Biochemist: The target is the H15 domain of maize Single myb histone 3.

Target sequence: TPPKYGAMIMEALSELNQPNGSDIDAIFDFIKQRHVVQSTFRRFLPSKLRRLADSNKIEKVDNFYRLPD

Starting binder: SEEEKEEYKEAFRDILDMMATYGVGKKEIKFILKTIKKFSLKQLKEFYKGFNKKIAKPLDKELTKEKDPEKQKEIVKKHIKKALKLLEEAKKIN

Predicted complex (target, then binder):
């Protein structure tokens, strides 16, 4: 089955649980430590985060991302 | 199932969005995404299998080795053409 990058991001944000959210590097490091990802994943991650934020599945404030309340 | 279809469509969007970050092929990528909205689960599974083997995996290897941005764009354009051909074959699956 295909990888579920959205689920990996949701997992990362939930587990990191930072009060002001996590930046892209923190999210990437978390996912890379736990999952096998393609070598170009870091380049892709900003666009996926933007799409999740645009669909209101996560929130973006400045350079930080977090789960909605 | 509808859930399984959505999983495959999301997987395609992720890979195609990554390809779009190279600044080429955006119209072709939108066309692929629009076309697969109408695909059956069988078509999605077969297209994904071929796409992953013939497009996504080779693309990842080539882009990891090539550091010149202009050559990277040509690599992406090449694979988009292959993806369009594969898409047409997938449309024929019953």
């Amino acid at each position: 089955t295909p990888p579920k990058y959205g689920a990996m991001i949701m997992e990362a944000l939930s587990e990191l649980n930072q009060p002001n959210g996590s930046d892209i590097d923190a999210i990437f490091d978390f996912i890379k430590q736990r999952h096998v990802v393609q070598s170009t994943f870091r380049r892709f991650l900003p666009s996926k985060l933007r799409r999740l934020a645009d669909s209101n599945k996560i929130e973006k404030v400045d350079n930080f991302y977090r789960l909605p309340d | 199932s509808e859930e399984e279809k959505e999983e495959y469509k999301e997987a395609f969007r992720d890979i195609l969005d990554m390809m779009a970050t190279y600044g080429v092929g955006k119209k072709e990528i939108k066309f692929i995404l629009k076309t697969i909205k109408k695909f059956s689960l069988k078509q999605l599974k077969e297209f994904y299998k071929g796409f992953n083997k013939k497009i996504a995996k080779p693309l990842d290897k080539e882009l990891t080795k090539e550091k010149d941005p202009e050559k990277q764009k040509e690599i992406v354009k090449k694979h988009i053409k292959k993806a369009l051909k594969l898409l047409e074959e997938a449309k024929k699956i019953n």

Structural biologist: All structures and binding outcomes here are computed, not measured.

Biochemist: Round one mutates the binder with R13Y, M18F, Y22W and Y48M. What happens?

Structural biologist: In order, the originals touch target R51, T40 and F44, R43, and P2. The variant scores below the start, with no reliable placement and no identifiable culprit.

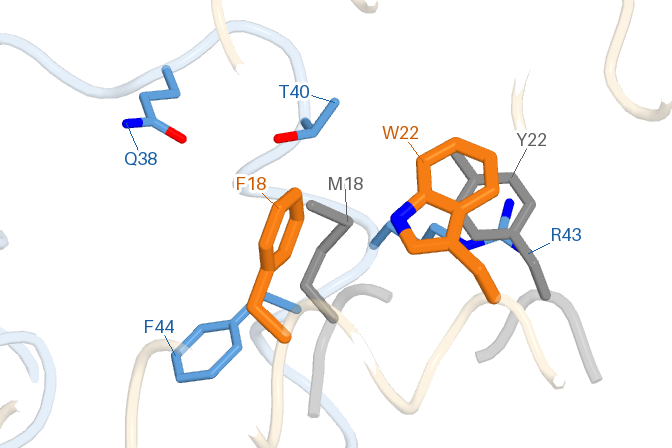
M18F and Y22W near target T40, R43 and F44, with old side chains gray, new ones orange and target residues blue. These views use one predicted model apiece and draw its polar contacts as dashes; the description keeps to bonds found in a majority of the models.

Biochemist: What about D14E, Y22Q and T64N?

Structural biologist: Binder D14 contacts target Y5 and F44 and salt-bridges K48; the others touch target R43 and S39. The prediction is level, so the start stays. Despite a shifted pose, glutamate keeps aspartate's partners, suggesting either acid fits.

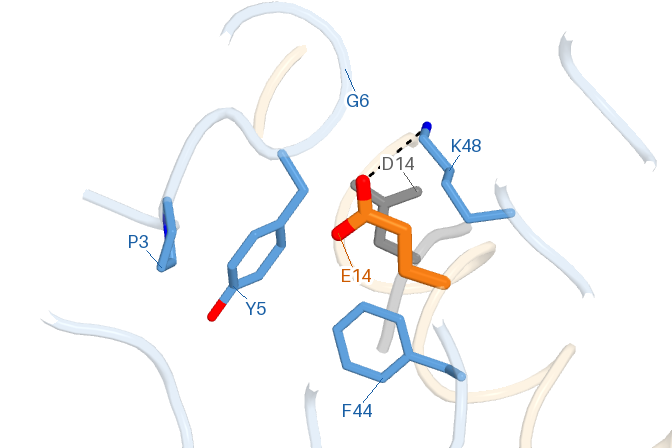
D14E near target Y5, F44 and K48.

Biochemist: And D14W alone, replacing that partner of target K48?

Structural biologist: It underperforms in silico and finds no dependable pose. Lost charge, added bulk or both are probably responsible.

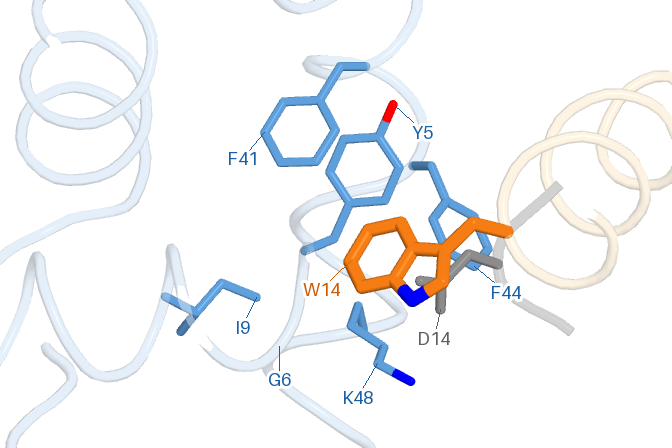
D14W beside target Y5, F44 and K48.

Biochemist: How do E7W, L63Q and T64L fare?

Structural biologist: The originals meet target K4, T40 and S39, respectively. The result is roughly a tie, and nothing is kept. Tryptophan lies against target T1, P2 and K4, but binder Y8 and A11 leave that proline, perhaps cancelling any gain.

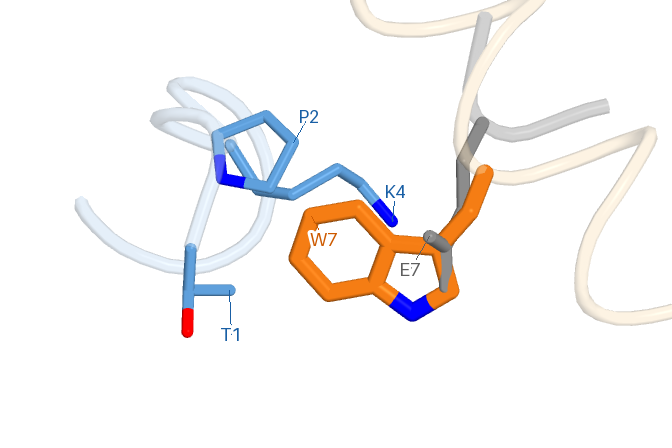
E7W with target T1, P2 and K4.

Biochemist: What do D17Y, Y22Q and Y48N do?

Structural biologist: The aspartate salt-bridges target R51, and the tyrosines rest on target R43 and P2. This variant comes out far ahead in the prediction and becomes the running best. Binder Y17 lies against target R51, while Q22 and N48 lack steady partners. The pose shifts: binder E10 and D14 gain salt bridges to target R51, and binder I15 meets target F44. That reseating may explain the gain, though no mutation is isolated.

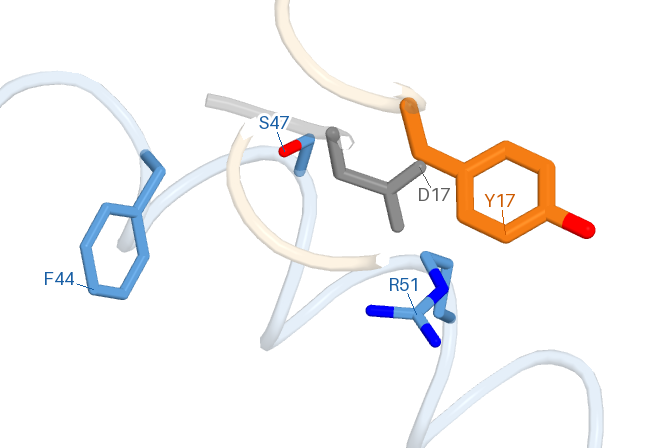
D17Y near target F44, S47 and R51.

Biochemist: From there, Y8I, D14W, M18E and L63D?

Structural biologist: Together the old residues cover target P2, R43, F44, K48 and R51. The variant scores far below the running best, without a trustworthy pose. D14W might suffice, and a charge at binder position 18 probably suits target F44 poorly.

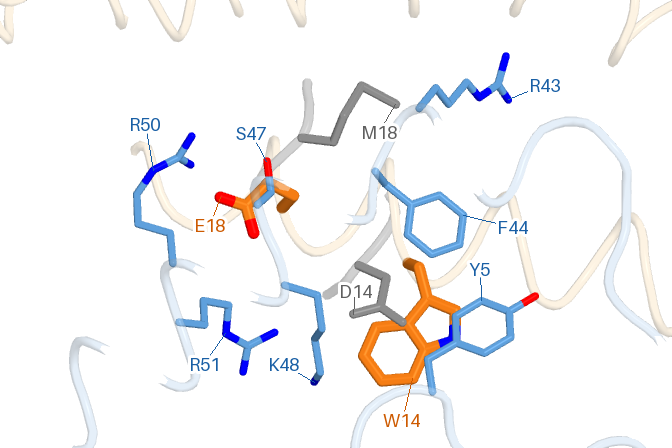
D14W and M18E among target R43, F44, K48 and R51.

Biochemist: And R13K, Y17D, N48Y and K53N?

Structural biologist: Binder R13 sits near the like-charged target R51, which binder Y17 touches; the other two lack steady contacts. The set is slightly superior by the score and carries forward. The restored aspartate salt-bridges target R51, and the restored tyrosine touches target P2 and hydrogen-bonds to Q38. Binder K13 only grazes target R51, and binder N53 has no partner. Evidently the two reversed mutations are dispensable here.

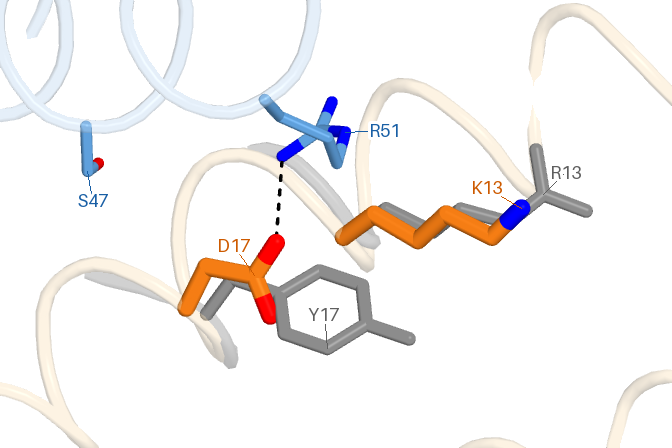
Y17D and R13K beside target S47 and R51.

Biochemist: What follows from D60N, T64S and N94Q?

Structural biologist: Binder D60 salt-bridges target R43, binder T64 hydrogen-bonds to it, and N94 makes no lasting contact. The score hardly moves, so the running best stands. Both nearby replacements hydrogen-bond to that arginine, suggesting neutral polar groups can serve.

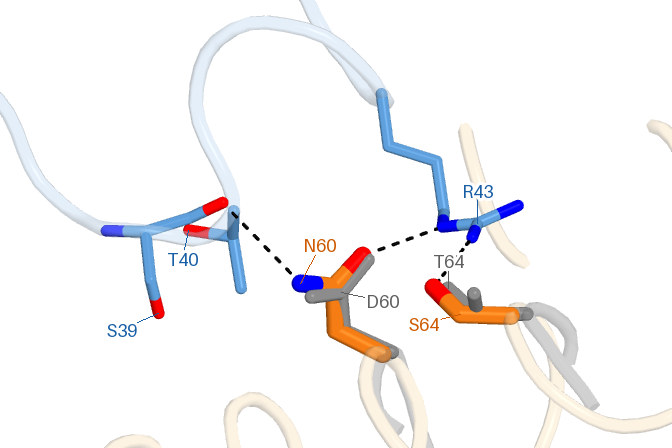
D60N and T64S near target S39, T40 and R43.

Biochemist: Round nine brings A11Q, K13I, N52D and N53Y. How does it go?

Structural biologist: The alanine touches target P2, the next two brush target R51 and Q38, and binder N53 is unengaged. The combination is predicted to diminish binding greatly. Hydrogen bonds to target Q38 appear, but binder E10 loses its salt bridges to target K48 and R51, plausibly a poor trade.

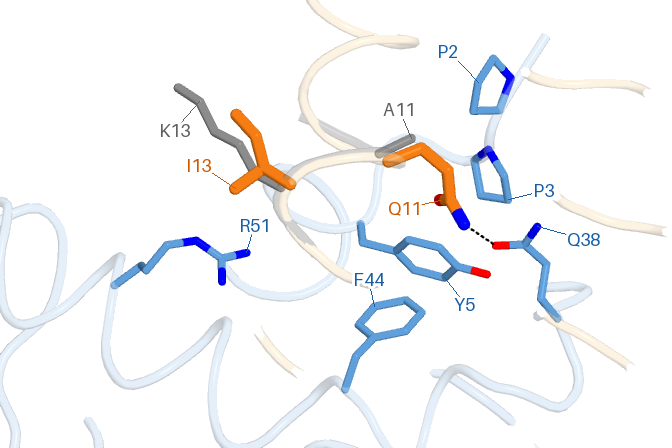
A11Q and K13I with target P2, Q38 and R51.

Biochemist: What about K13Q alone, at the lysine grazing target R51?

Structural biologist: It comes out far behind in the prediction. Glutamine rests against that arginine, but the pose shifts, and binder E10 and D14 lose their salt bridges to it. Those losses probably matter, though the contacts don't explain why lysine preserves the arrangement.

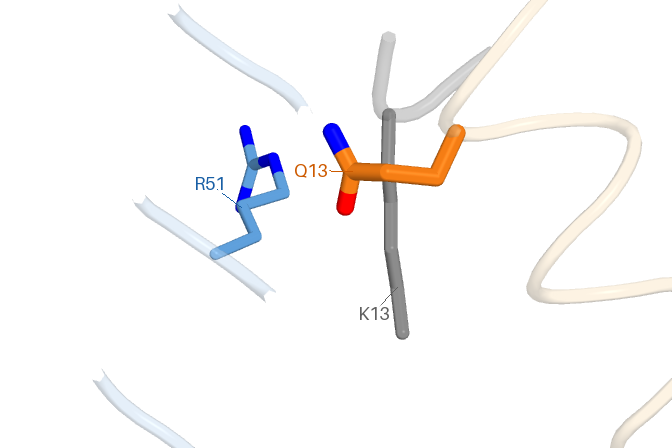
K13Q beside target R51.

Biochemist: And E7N?

Structural biologist: The glutamate lies against target K4. Its replacement outperforms it in silico, giving a new running best. Asparagine keeps that contact and hydrogen-bonds to the backbone of target P2, while binder E3 gains a salt bridge to target K4. The shorter amide, a hydrogen-bond donor, likely helps anchor this loop.

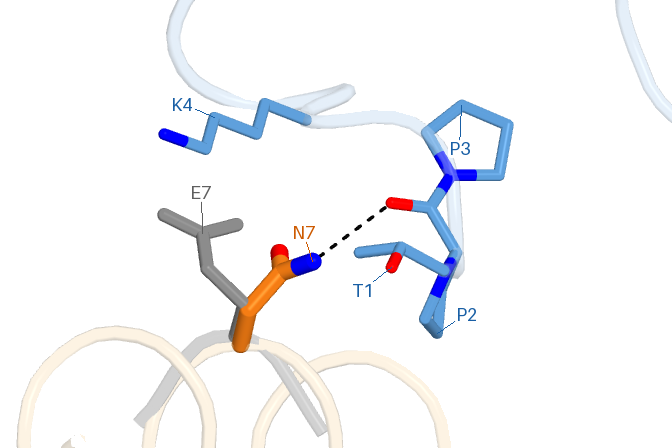
E7N alongside target P2 and K4.

Biochemist: How about L33K, E89K and I93L?

Structural biologist: None of the originals steadily contacts the target. Predicted binding is about unchanged, and they aren't adopted. Binder K13 gains a backbone hydrogen bond with target R51, but the replacements stay outside the interface, which probably explains the tie.

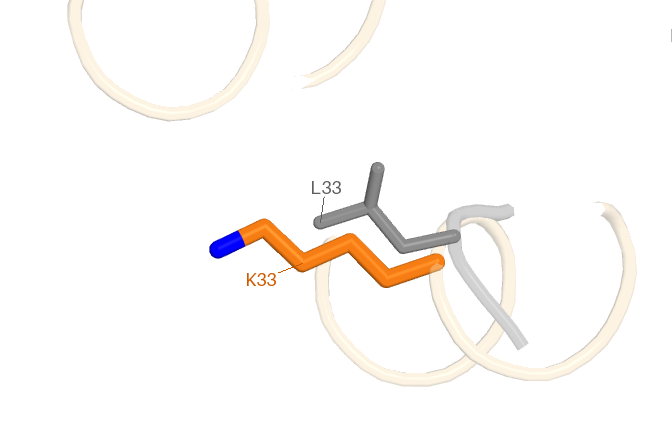
L33K, with no target residue close enough to draw.

Biochemist: What happens with N7F, D14M, T21D and D60L?

Structural biologist: The asparagine holds target P2 and K4, the aspartates salt-bridge target K48, R51 and R43, and the threonine skims target S47 and R50. This variant is far inferior by the score, and its placement is uncertain. Replacing several polar anchors with hydrophobic groups is a likely cause.

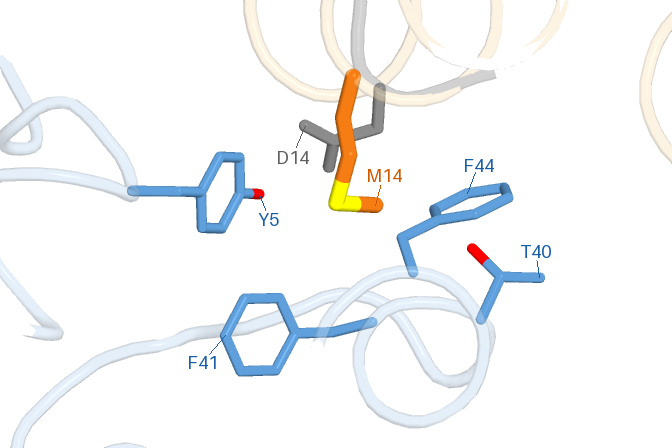
D14M near target Y5, F41 and F44, with the old binder laid onto the new pose.

Biochemist: And K85E?

Structural biologist: That lysine, on the binder's fourth helix, has no steady target partner. The variant scores about level and isn't retained. Glutamate has no partner either, so the charge reversal seems too remote to matter.

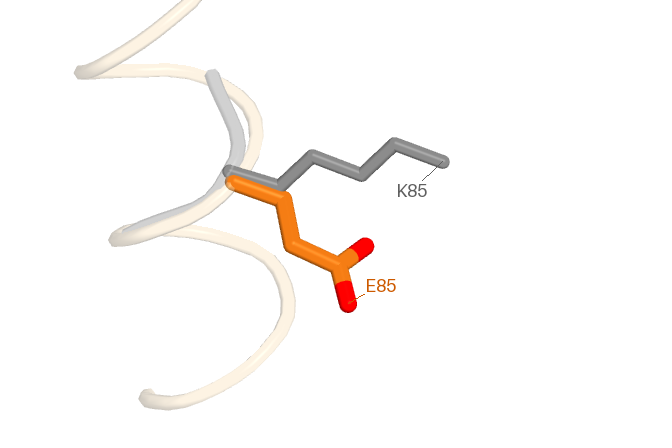
K85E, with no target residue within drawing range.

Biochemist: What of K13E, D14F, N52L and L63G?

Structural biologist: The first two originals meet target R51, the aspartate also touching F44 and K48; the others brush target Q38 and rest on R43. The design scores far below the running best, with no convincing pose. Losing the acid at binder position 14 is again a suspect.

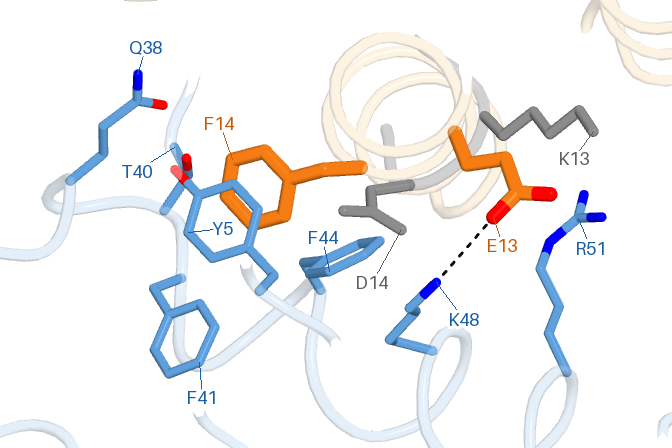
D14F and K13E near target F44, K48 and R51.

Biochemist: How does D14W alone behave in this background?

Structural biologist: Here the aspartate bridges both target K48 and R51. The mutation is predicted to diminish binding sharply, leaving no reliable complex. A bulky neutral ring presumably cannot replace a carboxylate between two positive charges.

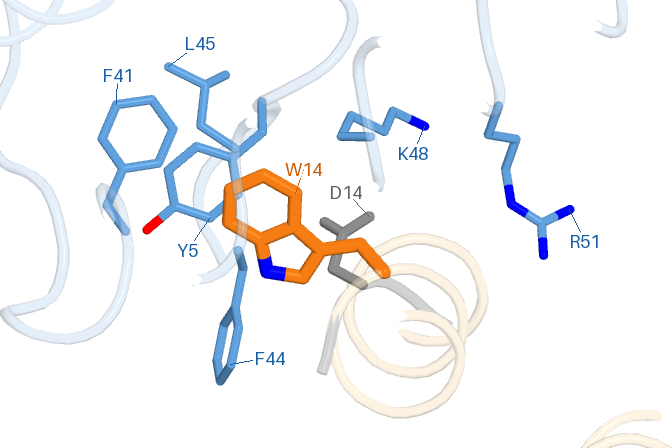
D14W among target F44, K48 and R51.

Biochemist: And N7I, E10W, M18L and Y48T?

Structural biologist: The asparagine and tyrosine contact target P2, the glutamate bridges target K48 and R51, and the methionine lies against target R43 and F44. The set underperforms heavily in silico. Without a dependable pose, lost polar contacts are only a plausible explanation.

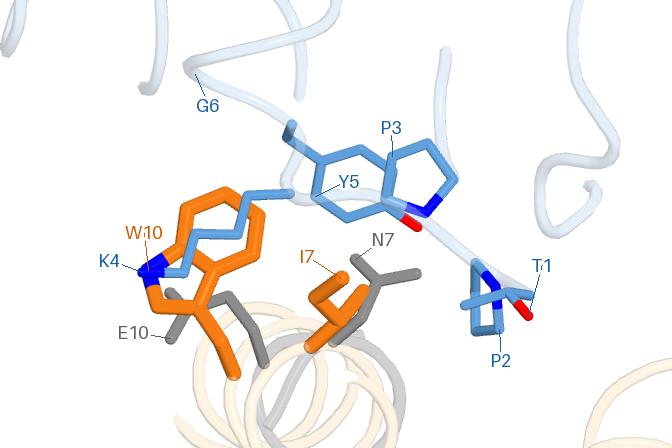
N7I and E10W near target P2, K4 and Y5, with the old binder laid onto the new pose.

Biochemist: Which design is best overall?

Structural biologist: The one from round eleven, which carries E7N, R13K, Y22Q and K53N. It scores far above the start, with a confidently predicted interface.

Final binder: SEEEKENYKEAFKDILDMMATQGVGKKEIKFILKTIKKFSLKQLKEFYKGFNNKIAKPLDKELTKEKDPEKQKEIVKKHIKKALKLLEEAKKIN

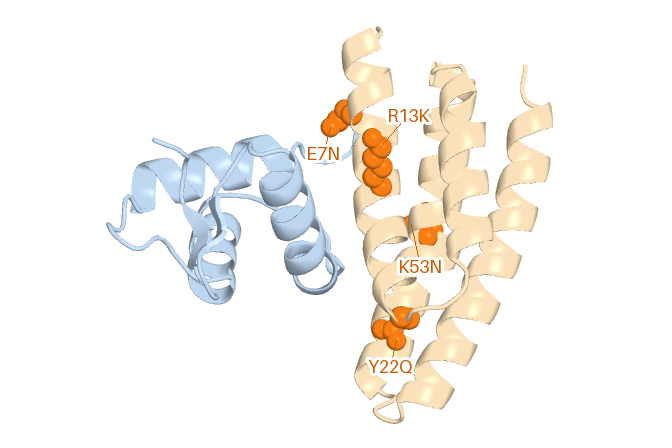
The final complex, with the target pale blue, the binder pale orange and side chains that differ from the start as orange spheres.

Biochemist: So what does this target want from a binder?

Structural biologist: The predictions favor acids along the binder's first helix: E10 and D14 facing target K48 and R51, and D17 facing that same arginine. Beside them, the binder's hydrophobic I15 and M18 cover target F44. Binder Y8, A11 and Y48 gather around target P2, and a short amide at binder position 7 bonds to its backbone. Target R43 accepts acidic or neutral polar partners at binder positions 60 and 64, with binder L63 alongside.

They also favor lysine over glutamine at binder position 13. Above all, avoid bulky hydrophobic residues at position 14 and mutations that disturb the central salt bridges, and expect little from changes outside the interface.